A minibinder against a putative cyanobacterial restriction endonuclease domain

The surface covered by the binder combined the edge of a β-strand with the largely hydrophobic face of a neighbouring helix. It belonged to a putative restriction endonuclease domain-containing protein from Cyanobacteriota, and the binder was an 86-residue minibinder. All structures and binding effects were computed rather than measured, and may be mistaken.

Target sequence: MIQAQAEPKLYSFDEFISWYPENSQVRYELHDGVIIEMPKPKGKHSNLTGALIEQLLIIIRQMGKGGIWTIPRESIVKPKRQQSGYEPDIIVLNQEVLGAEPRWESESIIQNPDSVKLIVEVVSTNWRDDYYNKLQVRPVAN

Starting binder: MLRIFIKDDDTVSIEPVNDDGDELVVSSDSVLVITVPDAPDISNEFLVELIKRYAVLANGGKLPPKLKNLTISREGDKVTLNYGKQ

Predicted structure:
Amino acid sequence: MIQAQAEPKLYSFDEFISWYPENSQVRYELHDGVIIEMPKPKGKHSNLTGALIEQLLIIIRQMGKGGIWTIPRESIVKPKRQQSGYEPDIIVLNQEVLGAEPRWESESIIQNPDSVKLIVEVVSTNWRDDYYNKLQVRPVAN
Amino acid sequence: MLRIFIKDDDTVSIEPVNDDGDELVVSSDSVLVITVPDAPDISNEFLVELIKRYAVLANGGKLPPKLKNLTISREGDKVTLNYGKQ
């Protein structure tokens, strides 16, 4: 009898969501079925991200879109690509169309491109080559 | 899709990426990745303002002089950032 080597488990999007700890101190993404632990941000990155969110909201208010274009925390983007899920640093959502998102209210999952106005991420230069390579395997659904 | 990359110092370069993003390299410490949906309701002026405000944050409150006249032009799937040598 020949013993077959076990194949690594690949997660579906829904298996990833069920797996994801509710009070996790770590962010995870799903890349073609593989759960990836995202790097913990340093304070410099967190300060830049927070200050940039403030500036985005100022611009949004100047456009008359205050309260309509919003930046909620902890969104998960489900792209059209199978077995993938992303958690961007900053996502700007259009509240006028979120009612059409079937998994937004209960699960904080965004899968309709019409919901997304902008995604902004701040990536350390030391992580640029690794992060950029991972970005080329996770196009946004729209 | 449009992606724009900015580093967080006062060095700016443009590396247009036809596959969902362009790269504007400002700094050695970090890269700003902006992903824009294919729909055009995010204006060039919005992006210029966002980029300038990021650059101010990355430069201790000062806008790098080369970004003073920053403009964006779009040609099909390609985005070009135009800035001065001042």

At the outset, the binder's third strand paired with target Ile119, Glu121 and Val123, while its first helix lay along the target helix from Leu48 to Met63. Each candidate carried one mutation of the best design so far, which was replaced only when a candidate improved on it.

Modelling of p.Phe46Trp indicated impaired binding. In the binder's helix, both rings packed against target Leu56, Ile59, Met63 and Leu118. The larger indole found no new partner and may have fitted this hydrophobic patch less comfortably.

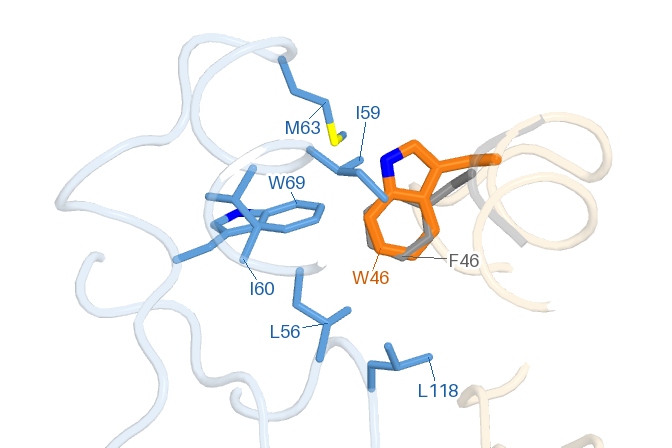
The p.Phe46Trp site with target Leu56, Ile59, Met63 and Leu118; in the close-ups, the old side chain is gray, the new one orange and target residues blue. Throughout, dashed lines are the polar contacts of just the one model drawn; the text goes by what most predictions agree on, which may be fewer bonds.

For p.Asp41Glu, predicted binding deteriorated relative to the best design so far. This binder loop residue kept its salt bridge with target Lys117 and gained packing against target Trp69. The contacts did not explain the loss, although a longer side chain has more freedom to give up on binding.

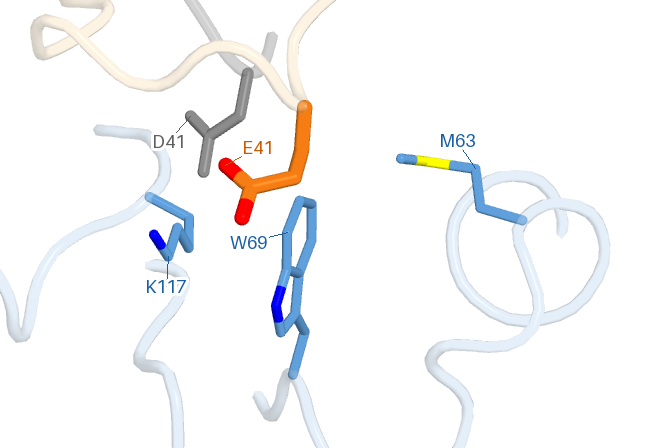
The p.Asp41Glu site with target Met63, Trp69 and Lys117.

Relative to the best design so far, p.Arg53Gln weakened the predicted association. From the binder's helix, arginine had hydrogen-bonded to target Gln55 and packed against it and Ile59. The glutamine candidate could not be placed reliably, so a loss of arginine's reach was only a tentative explanation.

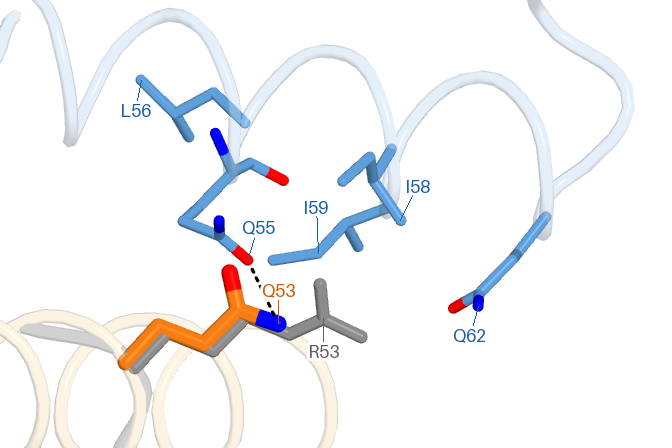
The p.Arg53Gln site with target Gln55, Ile58 and Ile59.

The binder bearing p.Asp29Ser was predicted to underperform the best design so far. In the loop before the third strand, serine kept a backbone hydrogen bond with target Thr125 but lost aspartate's second bond to that residue and its salt bridge with target Lys44. These losses may have contributed, though the binder also shifted.

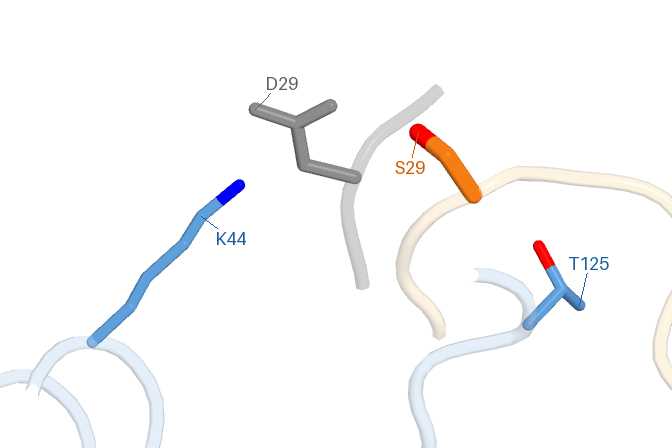
The p.Asp29Ser site with target Lys44 and Thr125.

With p.Ser28Glu, predicted binding improved greatly. The backbone of this binder loop serine had hydrogen-bonded to target Thr125, whereas glutamate made no lasting contact. The binder settled differently, bringing its Leu24, Leu32 and Phe46 against target Tyr86, Val122 and Ile60, respectively, while giving up other contacts, including the salt bridge from its Asp29 to target Lys44. The benefit thus appeared indirect, perhaps arising from the new hydrophobic packing. This mutation was carried forward.

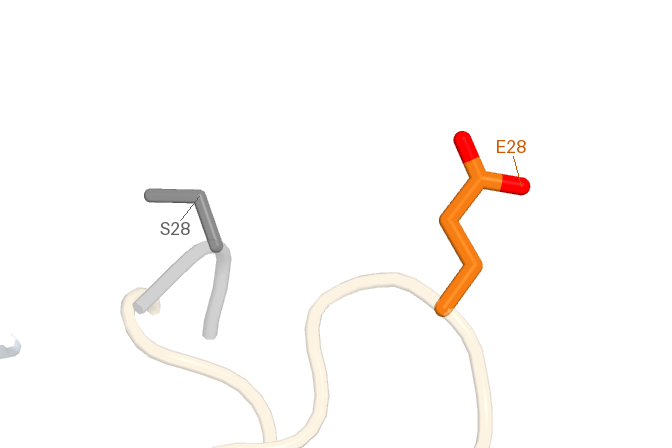
The p.Ser28Glu site, with the old binder laid onto the new pose and no target residue near enough to draw.

Introduced into this new best design, p.Asp22Phe produced a large loss in predicted binding. The loop aspartate had only grazed target Arg81 and Tyr86, and phenylalanine found no steady partner. The binder moved, and its Leu24 and Leu32 left target Tyr86 and Val122. An aromatic ring probably suited this polar loop poorly.

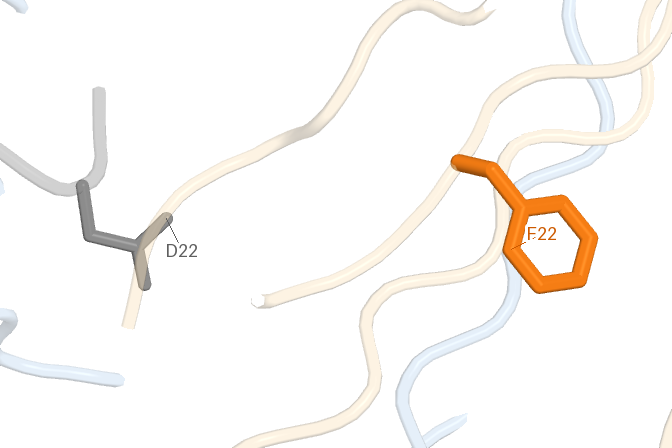
The p.Asp22Phe site, with the old binder overlaid on the new pose and no target residue within drawing range.

Modelling of p.Ser30Met indicated severely impaired binding. Serine, just before the binder's third strand, had scarcely reached target Val123; methionine packed against target Lys44, His45, Leu48 and Val122. Yet the binder shifted, and its Leu24 and Leu32 again lost their hold on target Tyr86 and Val122. Accommodating the long side chain apparently cost more than its contacts returned.

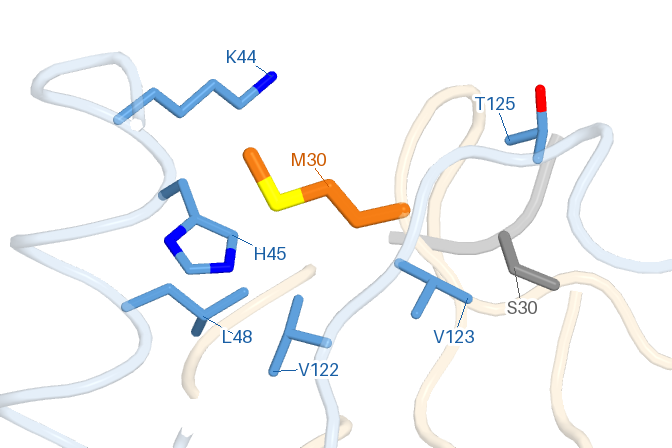
The p.Ser30Met site with target Lys44, His45, Leu48 and Val122, the old binder laid onto the new pose.

For p.Glu49Ala, predicted binding deteriorated. In the binder's helix, glutamate had packed against target Ile59, which alanine only brushed. As the pose changed, binder Arg53 traded its hydrogen bond to target Gln55 for a salt bridge with target Glu54, and binder Phe46 left target Leu118. Glutamate's carbon stem may have helped to seat the helix.

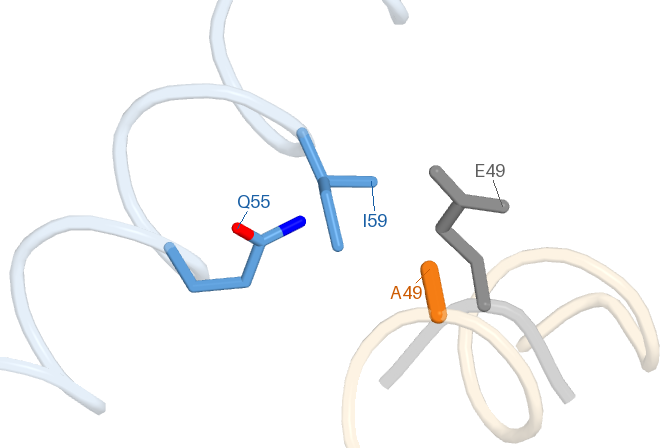
The p.Glu49Ala site with target Gln55 and Ile59.

Relative to the best design so far, p.Tyr54Arg weakened the predicted association. Tyrosine in the binder's helix had rested on target Leu48, whereas arginine lay against target Leu52. A flexible, charged side chain was probably a poorer cover for these leucines than an aromatic ring.

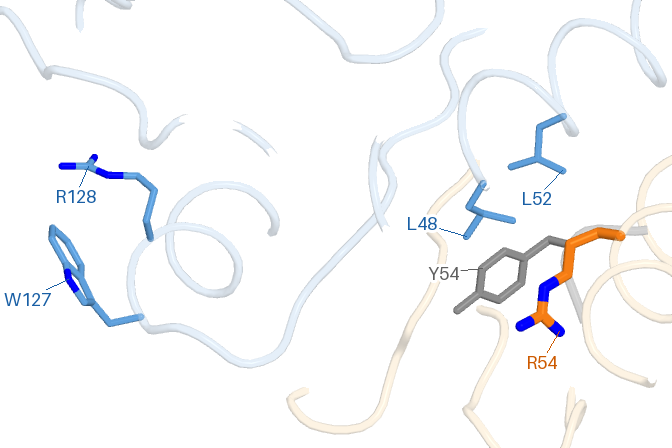
The p.Tyr54Arg site with target Leu48, Leu52, Trp127 and Arg128.

The binder bearing p.Asp10Glu was predicted to underperform the best design so far. Aspartate in the binder's second strand had formed a salt bridge with target Arg128, but glutamate held no stable contact, and binder Leu24 left target Tyr86. The ion pair seemed to depend on length as well as charge.

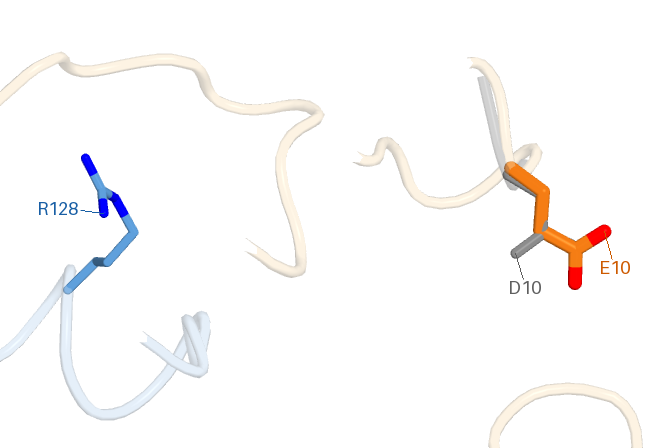
The p.Asp10Glu site with target Arg128.

With p.Pro37Val, predicted binding improved. In the loop after the binder's third strand, proline had packed against target Val116. Valine kept that contact, reached target Pro113 and made a backbone hydrogen bond with target Lys117. Neighbouring binder Asp38 also engaged that lysine through a backbone bond, packing and a salt bridge. Proline lacks an amide hydrogen and restricts the backbone, so replacing it plausibly allowed the strand pairing to extend. This mutation joined p.Ser28Glu in the best design so far.

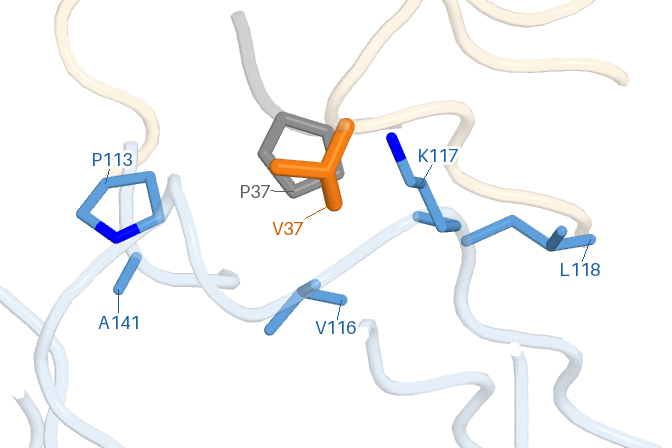
The p.Pro37Val site with target Pro113, Val116 and Lys117.

Introduced into this updated design, p.Asp41Glu produced a large loss in predicted binding. Glutamate again kept the salt bridge with target Lys117 and packed on target Trp69. The pose shifted, however: binder Asp38 lost its backbone bond and packing with the lysine, and binder Leu32 left target Leu52. In both backgrounds the shorter acid appeared to fit better.

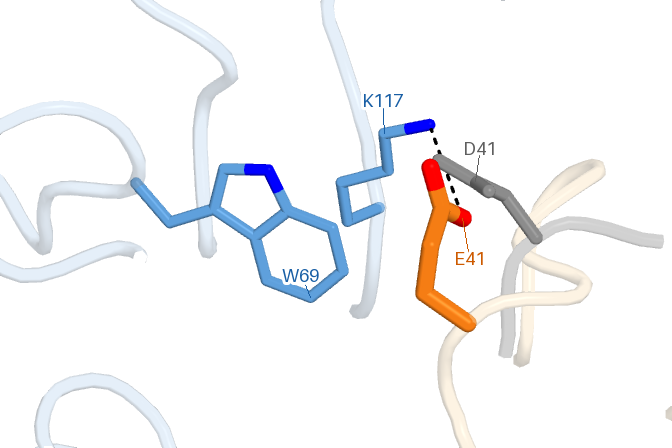
The p.Asp41Glu site with target Trp69 and Lys117.

Modelling of p.Ser30Thr indicated essentially unaltered binding. Like serine, threonine lay just at the fringe of target Val123, although the binder shifted and its Asp38 lost the backbone bond to target Lys117. Together with the methionine result, this suggested room for a small side chain but not a long one. Serine was retained.

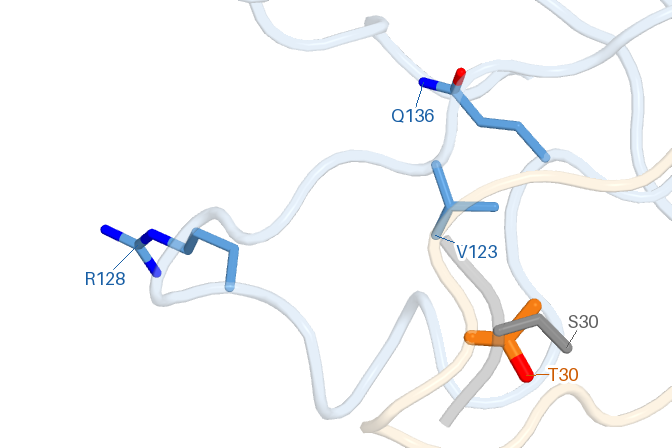
The p.Ser30Thr site with target Val123, Arg128 and Gln136.

For p.Asp22Phe, now in the design carrying both accepted mutations, predicted binding deteriorated sharply. Here the binder's aspartate had packed against target Lys80 and hydrogen-bonded to the backbone of target Arg81. Phenylalanine did neither, and the displaced binder lost the packing of its Leu32 on target Leu52 and Val122. Both attempts pointed to a preference for a small polar residue beside this basic loop.

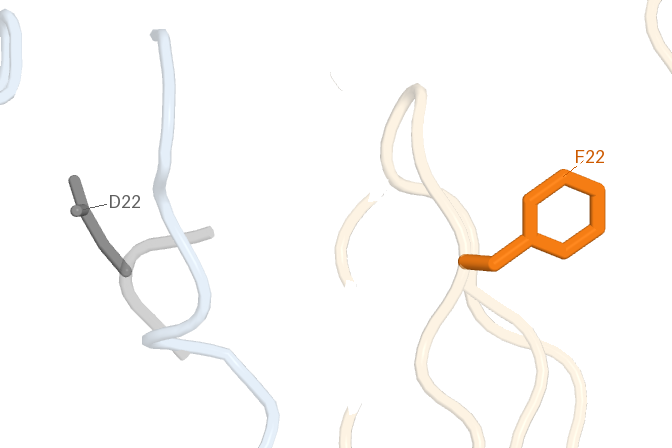
The p.Asp22Phe site, with the old binder superposed on the new pose and no target residue close enough to show.

Relative to the best design so far, p.Asp38Tyr greatly weakened the predicted association. The binder's loop aspartate had held target Lys117 by a backbone bond, packing and a salt bridge. Tyrosine only skimmed that lysine and target Pro113, Asp114 and Val116, and binder Ile42 left target Leu118. The bulky, neutral ring probably disrupted both charge pairing and backbone alignment.

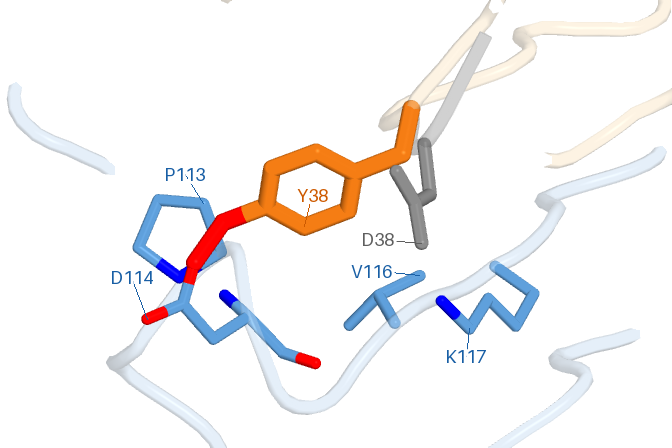
The p.Asp38Tyr site with target Pro113, Asp114, Val116 and Lys117.

The binder bearing p.Glu23Arg was predicted to perform much like the best design so far. The loop glutamate had made only glancing contact with target Arg81, and arginine had no consistent partner. Charge seemed to matter little at so peripheral a position, and the mutation was not kept.

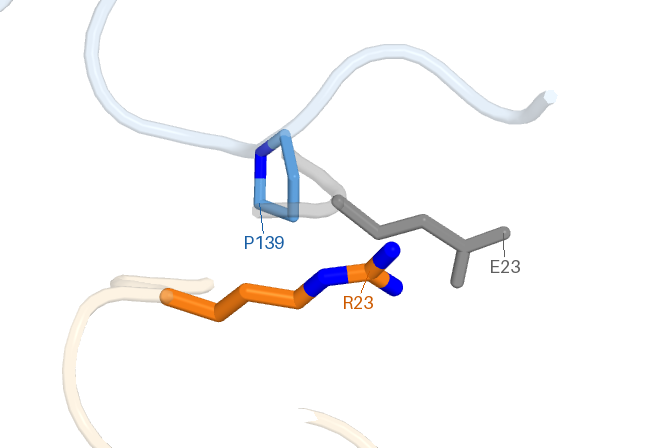
The p.Glu23Arg site with target Pro139, the old binder laid onto the new pose.

With p.Asn18Asp, predicted binding was essentially unaffected. Neither residue in this binder loop contacted the target steadily, which probably left the added charge little to act on. Asparagine remained.

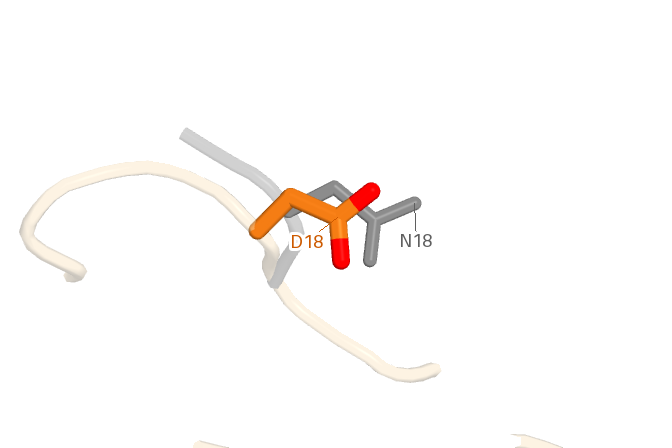
The p.Asn18Asp site, with no target residue near enough to draw.

Introduced into the best design so far, p.Ser13Thr produced no appreciable change in predicted binding. Threonine generally suits β-strands, but at this position in the binder's second strand neither residue engaged the target persistently. Serine stayed.

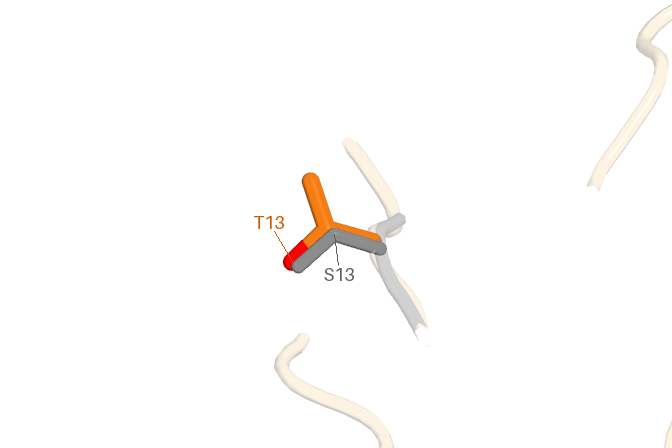
The p.Ser13Thr site, with no target residue within drawing range.

Modelling of p.Leu24Val indicated practically unaltered binding. The binder's loop leucine had by now been only brushing target Tyr86, whereas valine packed against it. This peripheral contact appeared to count for little, and leucine was retained.

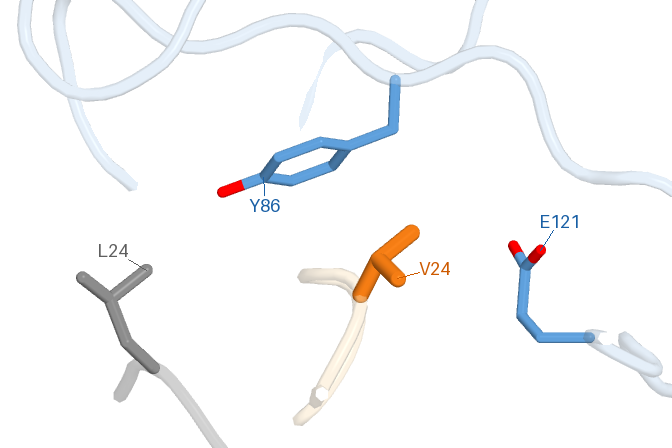
The p.Leu24Val site with target Tyr86 and Glu121, the old binder laid onto the new pose.

The best design overall carried p.Ser28Glu and p.Pro37Val. Its interface was modelled with confidence, and it was predicted to bind far better than the starting design.

Final binder: MLRIFIKDDDTVSIEPVNDDGDELVVSEDSVLVITVVDAPDISNEFLVELIKRYAVLANGGKLPPKLKNLTISREGDKVTLNYGKQ

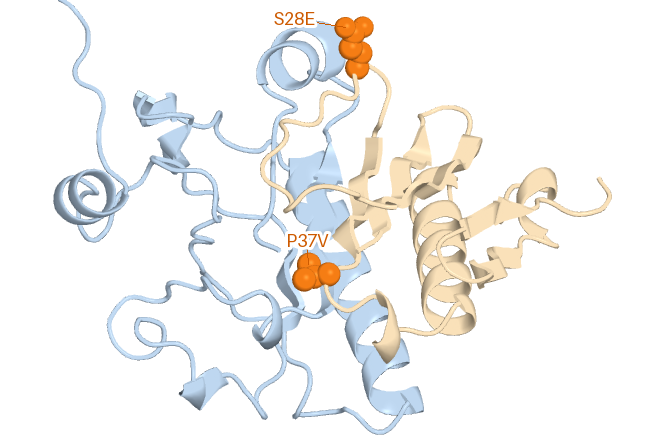
The final complex, with the target pale blue, the binder pale orange and the side chains that differ from the start shown as orange spheres.

The predictions favored a binder that paired along the target strand, with its Val31, Val33, Thr35 and Val37 making backbone bonds to target Val123, Glu121, Ile119 and Lys117. Valine served better than proline at the end of that run, and short acids at binder positions 38 and 41 suited target Lys117. Binder Leu32, Ile34, Ile42, Phe46, Leu50, Tyr54 and Leu57 supplied hydrophobic cover for the target's strand and helix, while the long side chains of binder Glu49 and Arg53 lay across target Ile59. At the margins, the models preferred aspartate at binder positions 10, 22 and 29, a small residue at 30, and glutamate at 28, apparently for its effect on the pose.

The predictions disfavored aromatic rings at binder positions 22 and 38, extra bulk at 46, a long side chain at 30, lengthened acids at 10 and 41, shortened side chains at 49 and 53, and arginine at 54. Added contacts did not reliably improve predicted binding, particularly when they came at the expense of the strand pairing or the packing beside it.